Mutations in an antibody Fv against a PUA domain

The target was the PUA domain of tRNA-guanine(15) transglycosylase from Methanocaldococcus jannaschii.

Target sequence: KYRVVVNKEAEEFAREGRNVFAKFVIDCDEELRPYEEVLVVNEDDELLAYGTTILNGIELREFNYGLAVKVRGGLK

Starting Fv, with VH and VL each numbered sequentially: VH: QVQLVQSGAEVKKPGASVKVSCKAFGYTFTDYFIHWVRQAPGQGLEWVGWIFPGIGATNYAQKFQGRVTMTRDTSISTAYMELSRLRSDDTAVYYCAREDEYGGYFAIWGQGTMVTVSS VL: DIQMTQSPSSVSASVGDRVTIACRASESNIKALNWYQQRPGKAPQLLIYAISKLHSGVPSRFSGSGSGTDFTLTINSLQPEDFATYYCQQDKKDPTTFGGGTKLEIK

Backbone model:
Amino acid sequence: KYRVVVNKEAEEFAREGRNVFAKFVIDCDEELRPYEEVLVVNEDDELLAYGTTILNGIELREFNYGLAVKVRGGLK
Amino acid sequence: QVQLVQSGAEVKKPGASVKVSCKAFGYTFTDYFIHWVRQAPGQGLEWVGWIFPGIGATNYAQKFQGRVTMTRDTSISTAYMELSRLRSDDTAVYYCAREDEYGGYFAIWGQGTMVTVSS
Amino acid sequence: DIQMTQSPSSVSASVGDRVTIACRASESNIKALNWYQQRPGKAPQLLIYAISKLHSGVPSRFSGSGSGTDFTLTINSLQPEDFATYYCQQDKKDPTTFGGGTKLEIK
């Protein structure tokens, strides 16, 4: 499963099932396309949430704005 | 009627601090980034930083690091910007602006707060 | 930091004129390139976002274009309410930065 990596500040937010903004994304699989299933993880590869991408892999790593992942569920 | 309403004008002496408020109406305060942008008299727009009220995360322009603190009170949907150790060149109108949910643009701005620093 | 260089710094024009304002970025591949209008004593108002998209309620006489490092705001058939200062902005990277502004004055 493809991954989106978020910083520490977004970890609790993602676990609560809230959507992930591009400003908080620090890495992802570059092959990602919009509207693909994705796991949201922290820097230690711990699973935080799951959902679907809004952006492609290049945008996920480069954008300073906008929604990155529409979260369907958090893993508290 | 999405809007941002800021606190009133301030007059301060050099070395003091100022705290400007920005109250949000008509939308979910915790879901949008709030930016602070200032404008000295007769000059252009200068970004100060942003806060994400949902978690309180911030990022400040390098020149304000160590002097600016951005906070929020989610119970009253209000963001704050505090600037310390004021100098005369901090005299400016300070705006809050909401970043769009999907794009990197600011469609909603507060009315501005004039901060005058003079001895 | 991405520098935004805006020209001209001021322009005098008459109602009905066509005016072009330029904005140059120090880096390419900018998609979040926006234009704002600011009237004296007022907050900036969004005109154009994502290079060429008109914000809701903005008259069609305003248009944006550009690619690479060079971007343009065009106002066709100036109206009295268009006399204001115009700023471009990039939001590719923090710090988000603005051009120095272009003051549009009545001739």

All structures and outcomes here were predicted by computation, and none was checked by experiment.

The first candidate, VH H35E + T58H, was predicted to be severely damaging relative to the starting design, which served as the baseline. VH His35 had only grazed target Lys23, and VH Thr58 had lain at the edge of contact with target Glu9. The mutant could not be placed reliably on the target, so there were no new contacts to explain the loss or assign it to either mutation.

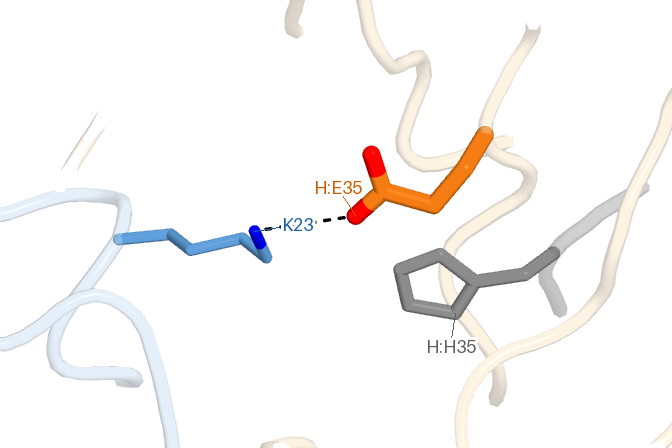
VH H35E is shown near target Lys23, with the old side chain in gray, the new one in orange and the target in blue. Throughout, dashed lines are the polar contacts of just the one model drawn; the description keeps to bonds found in a majority of the models.

VH F33Y + VL D94Q was predicted to be highly damaging. In the baseline, VH Phe33 rested against target Phe21, Lys23 and Phe24, while VL Asp94 hydrogen-bonded to target Asn64. No dependable complex emerged for the candidate. An added hydroxyl may have been hard to accommodate against that largely nonpolar patch, but the effects of the two mutations could not be separated.

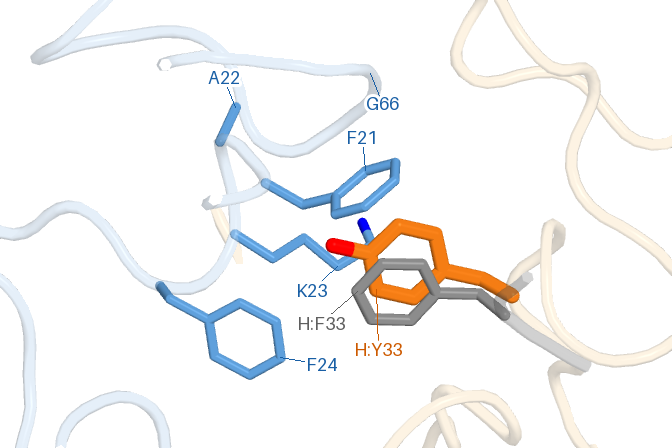
VH F33Y is shown with target Phe21, Ala22, Lys23, Phe24 and Gly66.

For VH F52M, the predicted effect was damaging. The phenylalanine had packed against target Phe13, Phe21 and Phe24, whereas methionine reached only Phe21. VH Trp50 picked up Phe24, but target Arg18 lost its backbone hydrogen bond from VH Thr30 and its salt bridge with VH Asp31. A flexible chain probably covered this aromatic cluster less well than a flat ring.

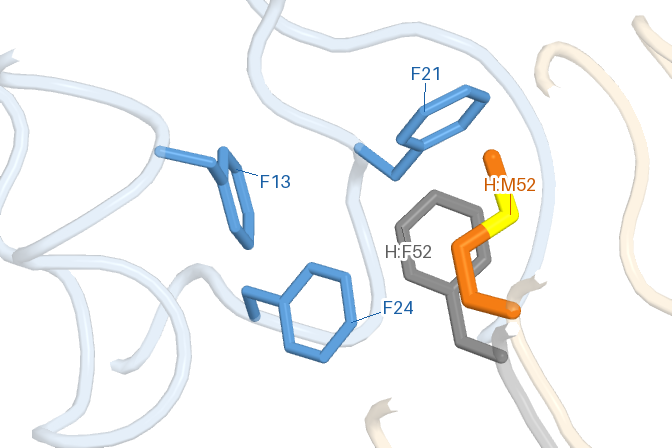
VH F52M is shown among target Phe13, Phe21 and Phe24.

VL D91N + K93Q was predicted to be advantageous and became the baseline. VL Asp91 had hydrogen-bonded to target Asn64, while the new asparagine only brushed target Asn64 and Tyr65. VL position 93 stayed in marginal contact with Asn64. Elsewhere, VH Glu101 settled against target Phe21, and the salt bridge between VH Asp31 and target Arg18 disappeared. Both mutations replaced a charge with a neutral amide, but the contacts did not clearly explain the gain, and neither could be credited alone.

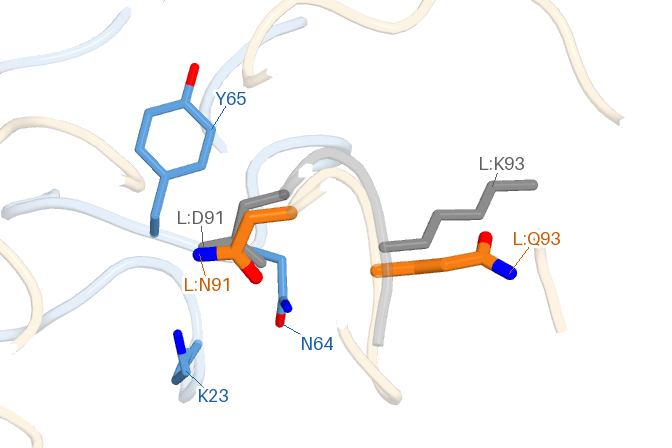
VL D91N + K93Q is shown with target Lys23, Asn64 and Tyr65.

The prediction for VL D94S was strongly advantageous, and the mutation was carried forward. The aspartate's hydrogen bond to target Asn64 gave way to a glancing contact from serine. Meanwhile, VH Asp31 recovered its salt bridge with target Arg18, and VH Phe52 gained packing against target Phe13. A small, uncharged residue in CDR-L3 may have let the Fv seat better across the site, outweighing the local hydrogen bond.

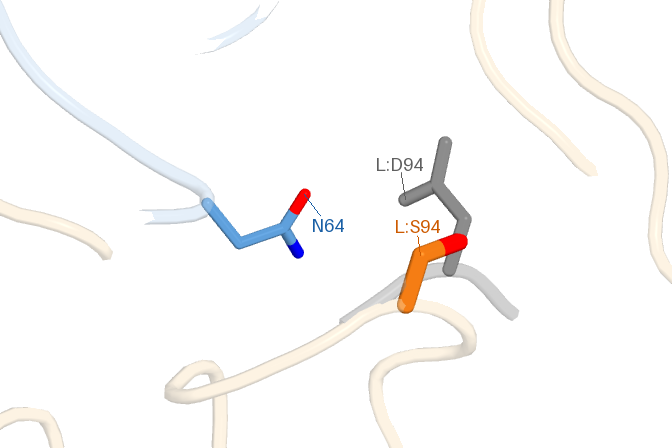
VL D94S is shown beside target Asn64.

VH E101F was predicted to be very damaging. The glutamate had lain against target Phe21 and made a main-chain hydrogen bond with target Leu67. Phenylalanine packed more widely, on target Phe21, Gly66 and Leu67, but the main-chain bond moved to Gly66. Neighbouring VH Tyr102 came off Leu67, and VH Asp31 lost target Arg18. The ring apparently displaced CDR-H3, and new bonds from VL Lys92 to target Glu62 and Asn64 did not compensate.

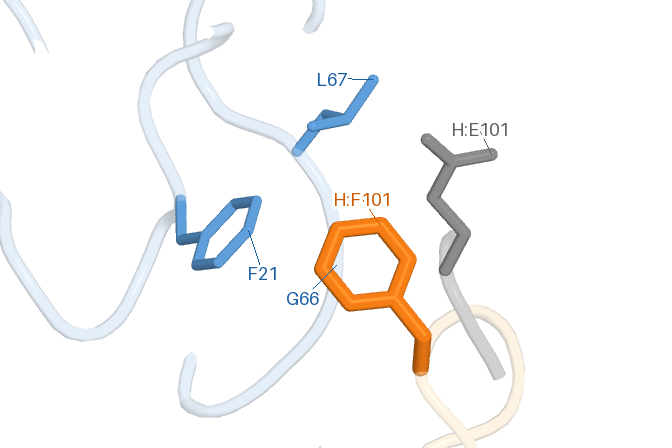
VH E101F is shown with target Phe21, Gly66 and Leu67.

A damaging effect was predicted for VH Y102T. Tyrosine had packed against target Leu67, while threonine merely skimmed target Tyr65. VH Glu101 found new polar contacts with target Lys23 and Gly66, but the salt bridge to target Arg18 and some CDR-H2 packing were lost. Threonine was probably too short to replace the ring on the leucine.

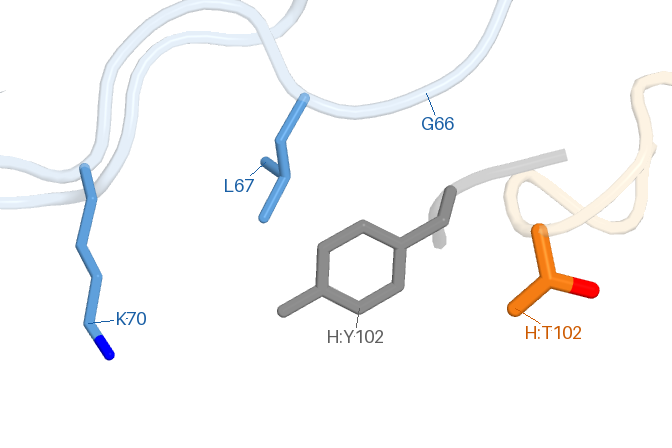
VH Y102T is shown with target Gly66, Leu67 and Lys70.

The candidate carrying VL A32F was predicted to be severely damaging. Both alanine and phenylalanine packed against target Tyr65, so the larger side chain added no new partner. VH Glu101, however, lost its contacts with target Phe21 and Leu67, and VH Asp31 parted from target Arg18. This suggested that extra bulk in CDR-L1 pushed the VH loops out of position.

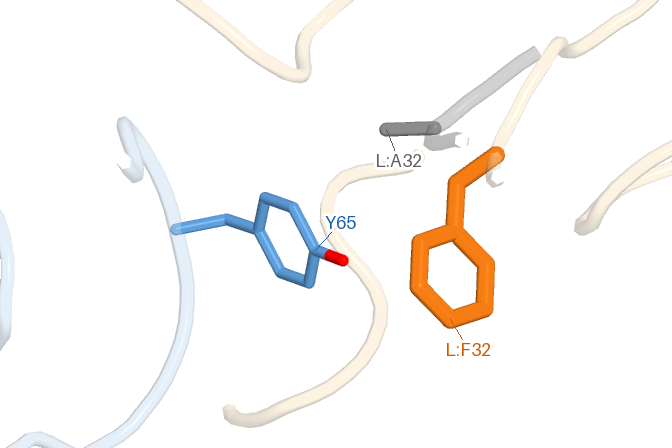
VL A32F is shown against target Tyr65.

With VH G54K, the prediction was strongly damaging. Glycine had scarcely reached target Phe13. Lysine packed against that ring, but also brought its positive charge close to target Arg18, which lost its salt bridge with VH Asp31. VH Ile55 and Ala57 came away from target Glu9 and Phe24, respectively. Charge repulsion was a plausible cause, perhaps along with the loss of glycine's backbone freedom in CDR-H2.

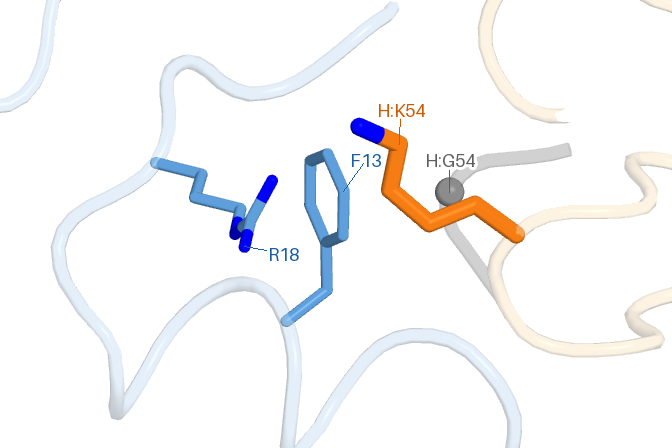
VH G54K is shown near target Phe13 and Arg18.

VH E101W + VL A32Y was predicted to be highly damaging. Tryptophan kept the glutamate's packing on target Phe21, but its main-chain hydrogen bond went to target Gly66 instead of Leu67. The VL tyrosine retained the alanine's contact with target Tyr65 and extended to target Phe63. Neither mutation was isolated, although the result agreed with the earlier cost of an aromatic ring at each position.

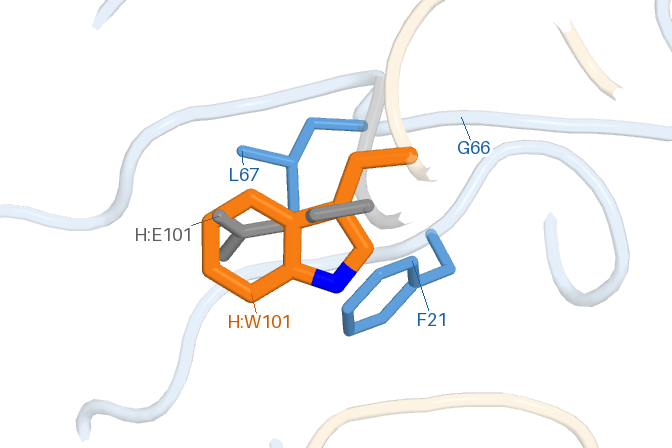
VH E101W is shown with target Phe21, Gly66 and Leu67.

An advantageous effect was predicted for VH A57S, which joined the baseline. Serine preserved the alanine's packing against target Phe24 and added a hydrogen bond to target Glu9. Nearby, VH Ile55 gained contact with target Ala10. A small hydroxyl side chain seemed well suited to this border between an aromatic surface and a carboxylate, supplying a donor with little extra bulk.

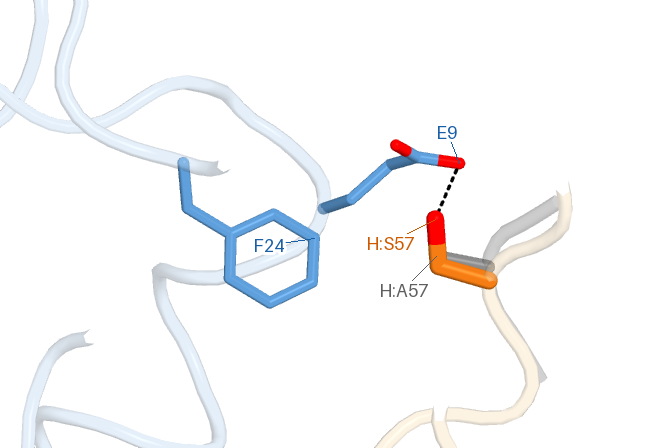
VH A57S is shown with target Glu9 and Phe24.

VH F52T was predicted to be severely damaging. It removed the ring that lay against target Phe13, Phe21 and Phe24, and the candidate had no reliable placement on the target. Together with the methionine result, this suggested that the position needed a broad hydrophobic face, which a short, polar side chain could not supply.

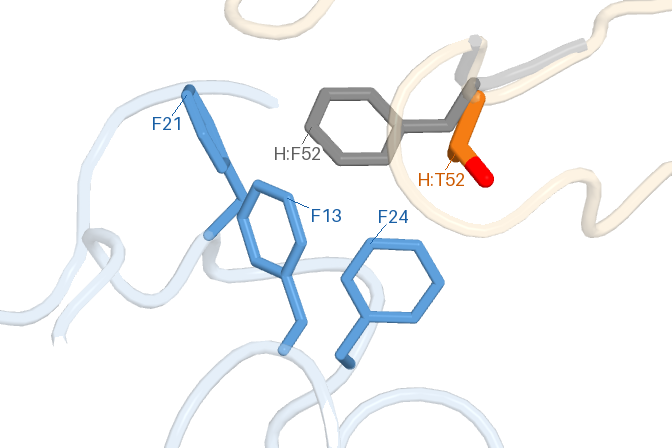
VH F52T, laid onto the baseline's pose, is shown with target Phe13, Phe21 and Phe24.

VH I55Y was predicted to be tolerated, leaving the design essentially level with the baseline. Like isoleucine, tyrosine packed against target Glu9, Ala10, Phe13 and Phe24, and it added a hydrogen bond to the backbone of target Asn19. In exchange, VH Phe52 lost target Phe13 and VH Ser57 lost its bond to target Glu9. The gains and losses appeared to cancel, and isoleucine was retained.

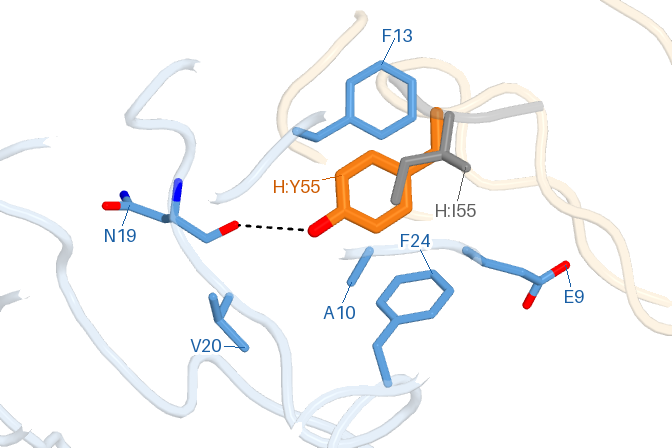
VH I55Y is shown with target Glu9, Ala10, Phe13, Asn19, Val20 and Phe24.

The predicted effect of VH Y102H was very damaging. In the current baseline, the tyrosine lay against both Ile54 and Leu67 of the target. Histidine made only faint contact with target Tyr65 and Gly66, and adjacent VH Glu101 lost its packing on target Phe21. The smaller, more polar ring was probably a poor match for the aliphatic patch.

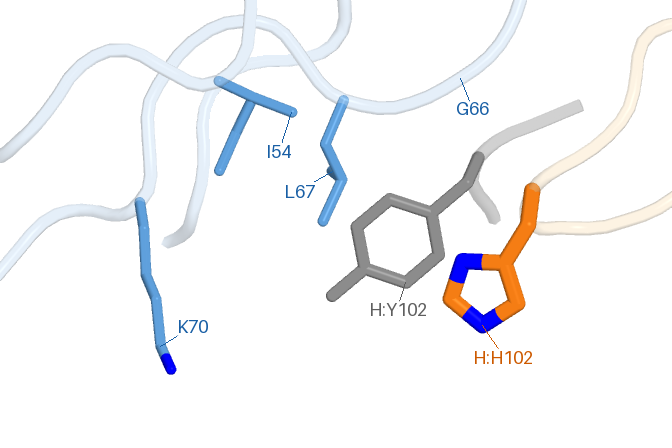
VH Y102H is shown with target Ile54, Gly66, Leu67 and Lys70.

Together, VH E99H + G103W were predicted to be strongly damaging. VH Glu99 had formed a salt bridge with target Lys23, and VH Gly103 had just touched target Tyr65. No trustworthy complex was obtained. Removing the charge pair, or forcing a large ring into a glycine position in CDR-H3, could each have been responsible.

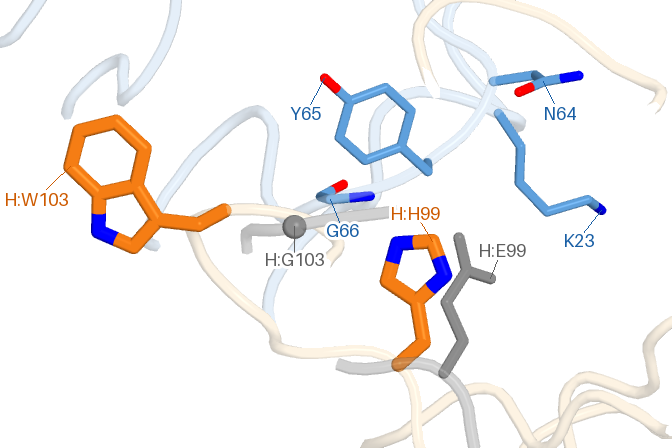
VH E99H + G103W is shown with target Lys23, Asn64, Tyr65 and Gly66.

For VH Y102K, the prediction was highly damaging. Lysine gave up the tyrosine's packing on target Ile54 and Leu67 and only grazed target Tyr65 and Gly66. VH Thr30, Ser57 and Glu101 also lost contacts with target Arg18, Phe24 and Phe21, respectively. As with threonine and histidine, the likely problem was the lack of a large, mostly nonpolar surface to hold CDR-H3 against the patch.

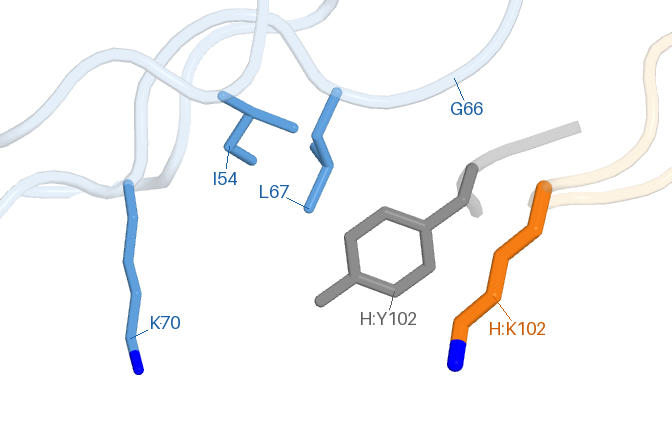
VH Y102K is shown with target Ile54, Gly66, Leu67 and Lys70.

The best design carried VH A57S and VL D91N + K93Q + D94S. It was predicted to be far better than the starting Fv, and its interface was modelled with confidence.

Final sequence: VH: QVQLVQSGAEVKKPGASVKVSCKAFGYTFTDYFIHWVRQAPGQGLEWVGWIFPGIGSTNYAQKFQGRVTMTRDTSISTAYMELSRLRSDDTAVYYCAREDEYGGYFAIWGQGTMVTVSS VL: DIQMTQSPSSVSASVGDRVTIACRASESNIKALNWYQQRPGKAPQLLIYAISKLHSGVPSRFSGSGSGTDFTLTINSLQPEDFATYYCQQNKQSPTTFGGGTKLEIK

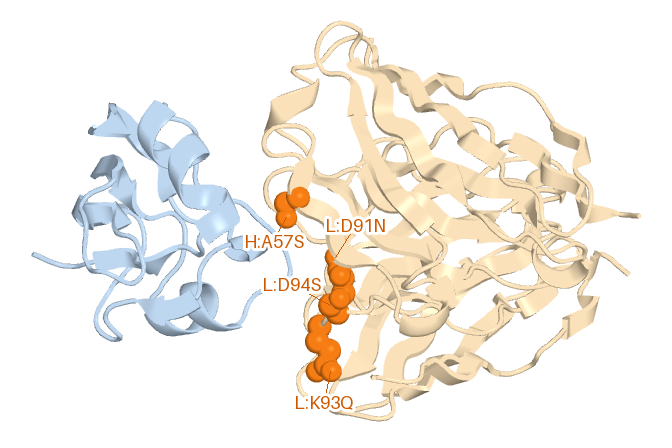
The whole final complex is shown with the target in pale blue, the Fv in pale orange and the side chains that differ from the start as orange spheres.

The predictions favored a binder that covered target Phe13, Phe21 and Phe24 with hydrophobic side chains, supplied here by VH Phe33, Trp50, Phe52 and Ile55. Phenylalanine was preferred to methionine or threonine at VH 52, while VH 55 accepted isoleucine or tyrosine. Against target Ile54 and Leu67, tyrosine at VH 102 outperformed every replacement tried.

Around that packing, the favored design matched the target's charges. VH Thr30 and Asp31 met target Arg18, VH Glu99 paired with target Lys23, and the small donor VH Ser57 reached target Glu9. VH Glu101 held the main-chain bond to target Leu67. In VL, the predictions favored modest, neutral side chains near target Asn64 and Tyr65: Ala32, Ser94 and the jointly tested Asn91 and Gln93, with Asn91 hydrogen-bonded to Asn64 in the final model.

The changes to avoid, according to the predictions, were aromatic bulk at VH 101 or VL 32, a lysine at VH 54 beside target Arg18, and smaller or more polar substitutes for VH Phe52 and Tyr102. Added local contact was not favored when it came at the expense of the established contacts in the VH loops.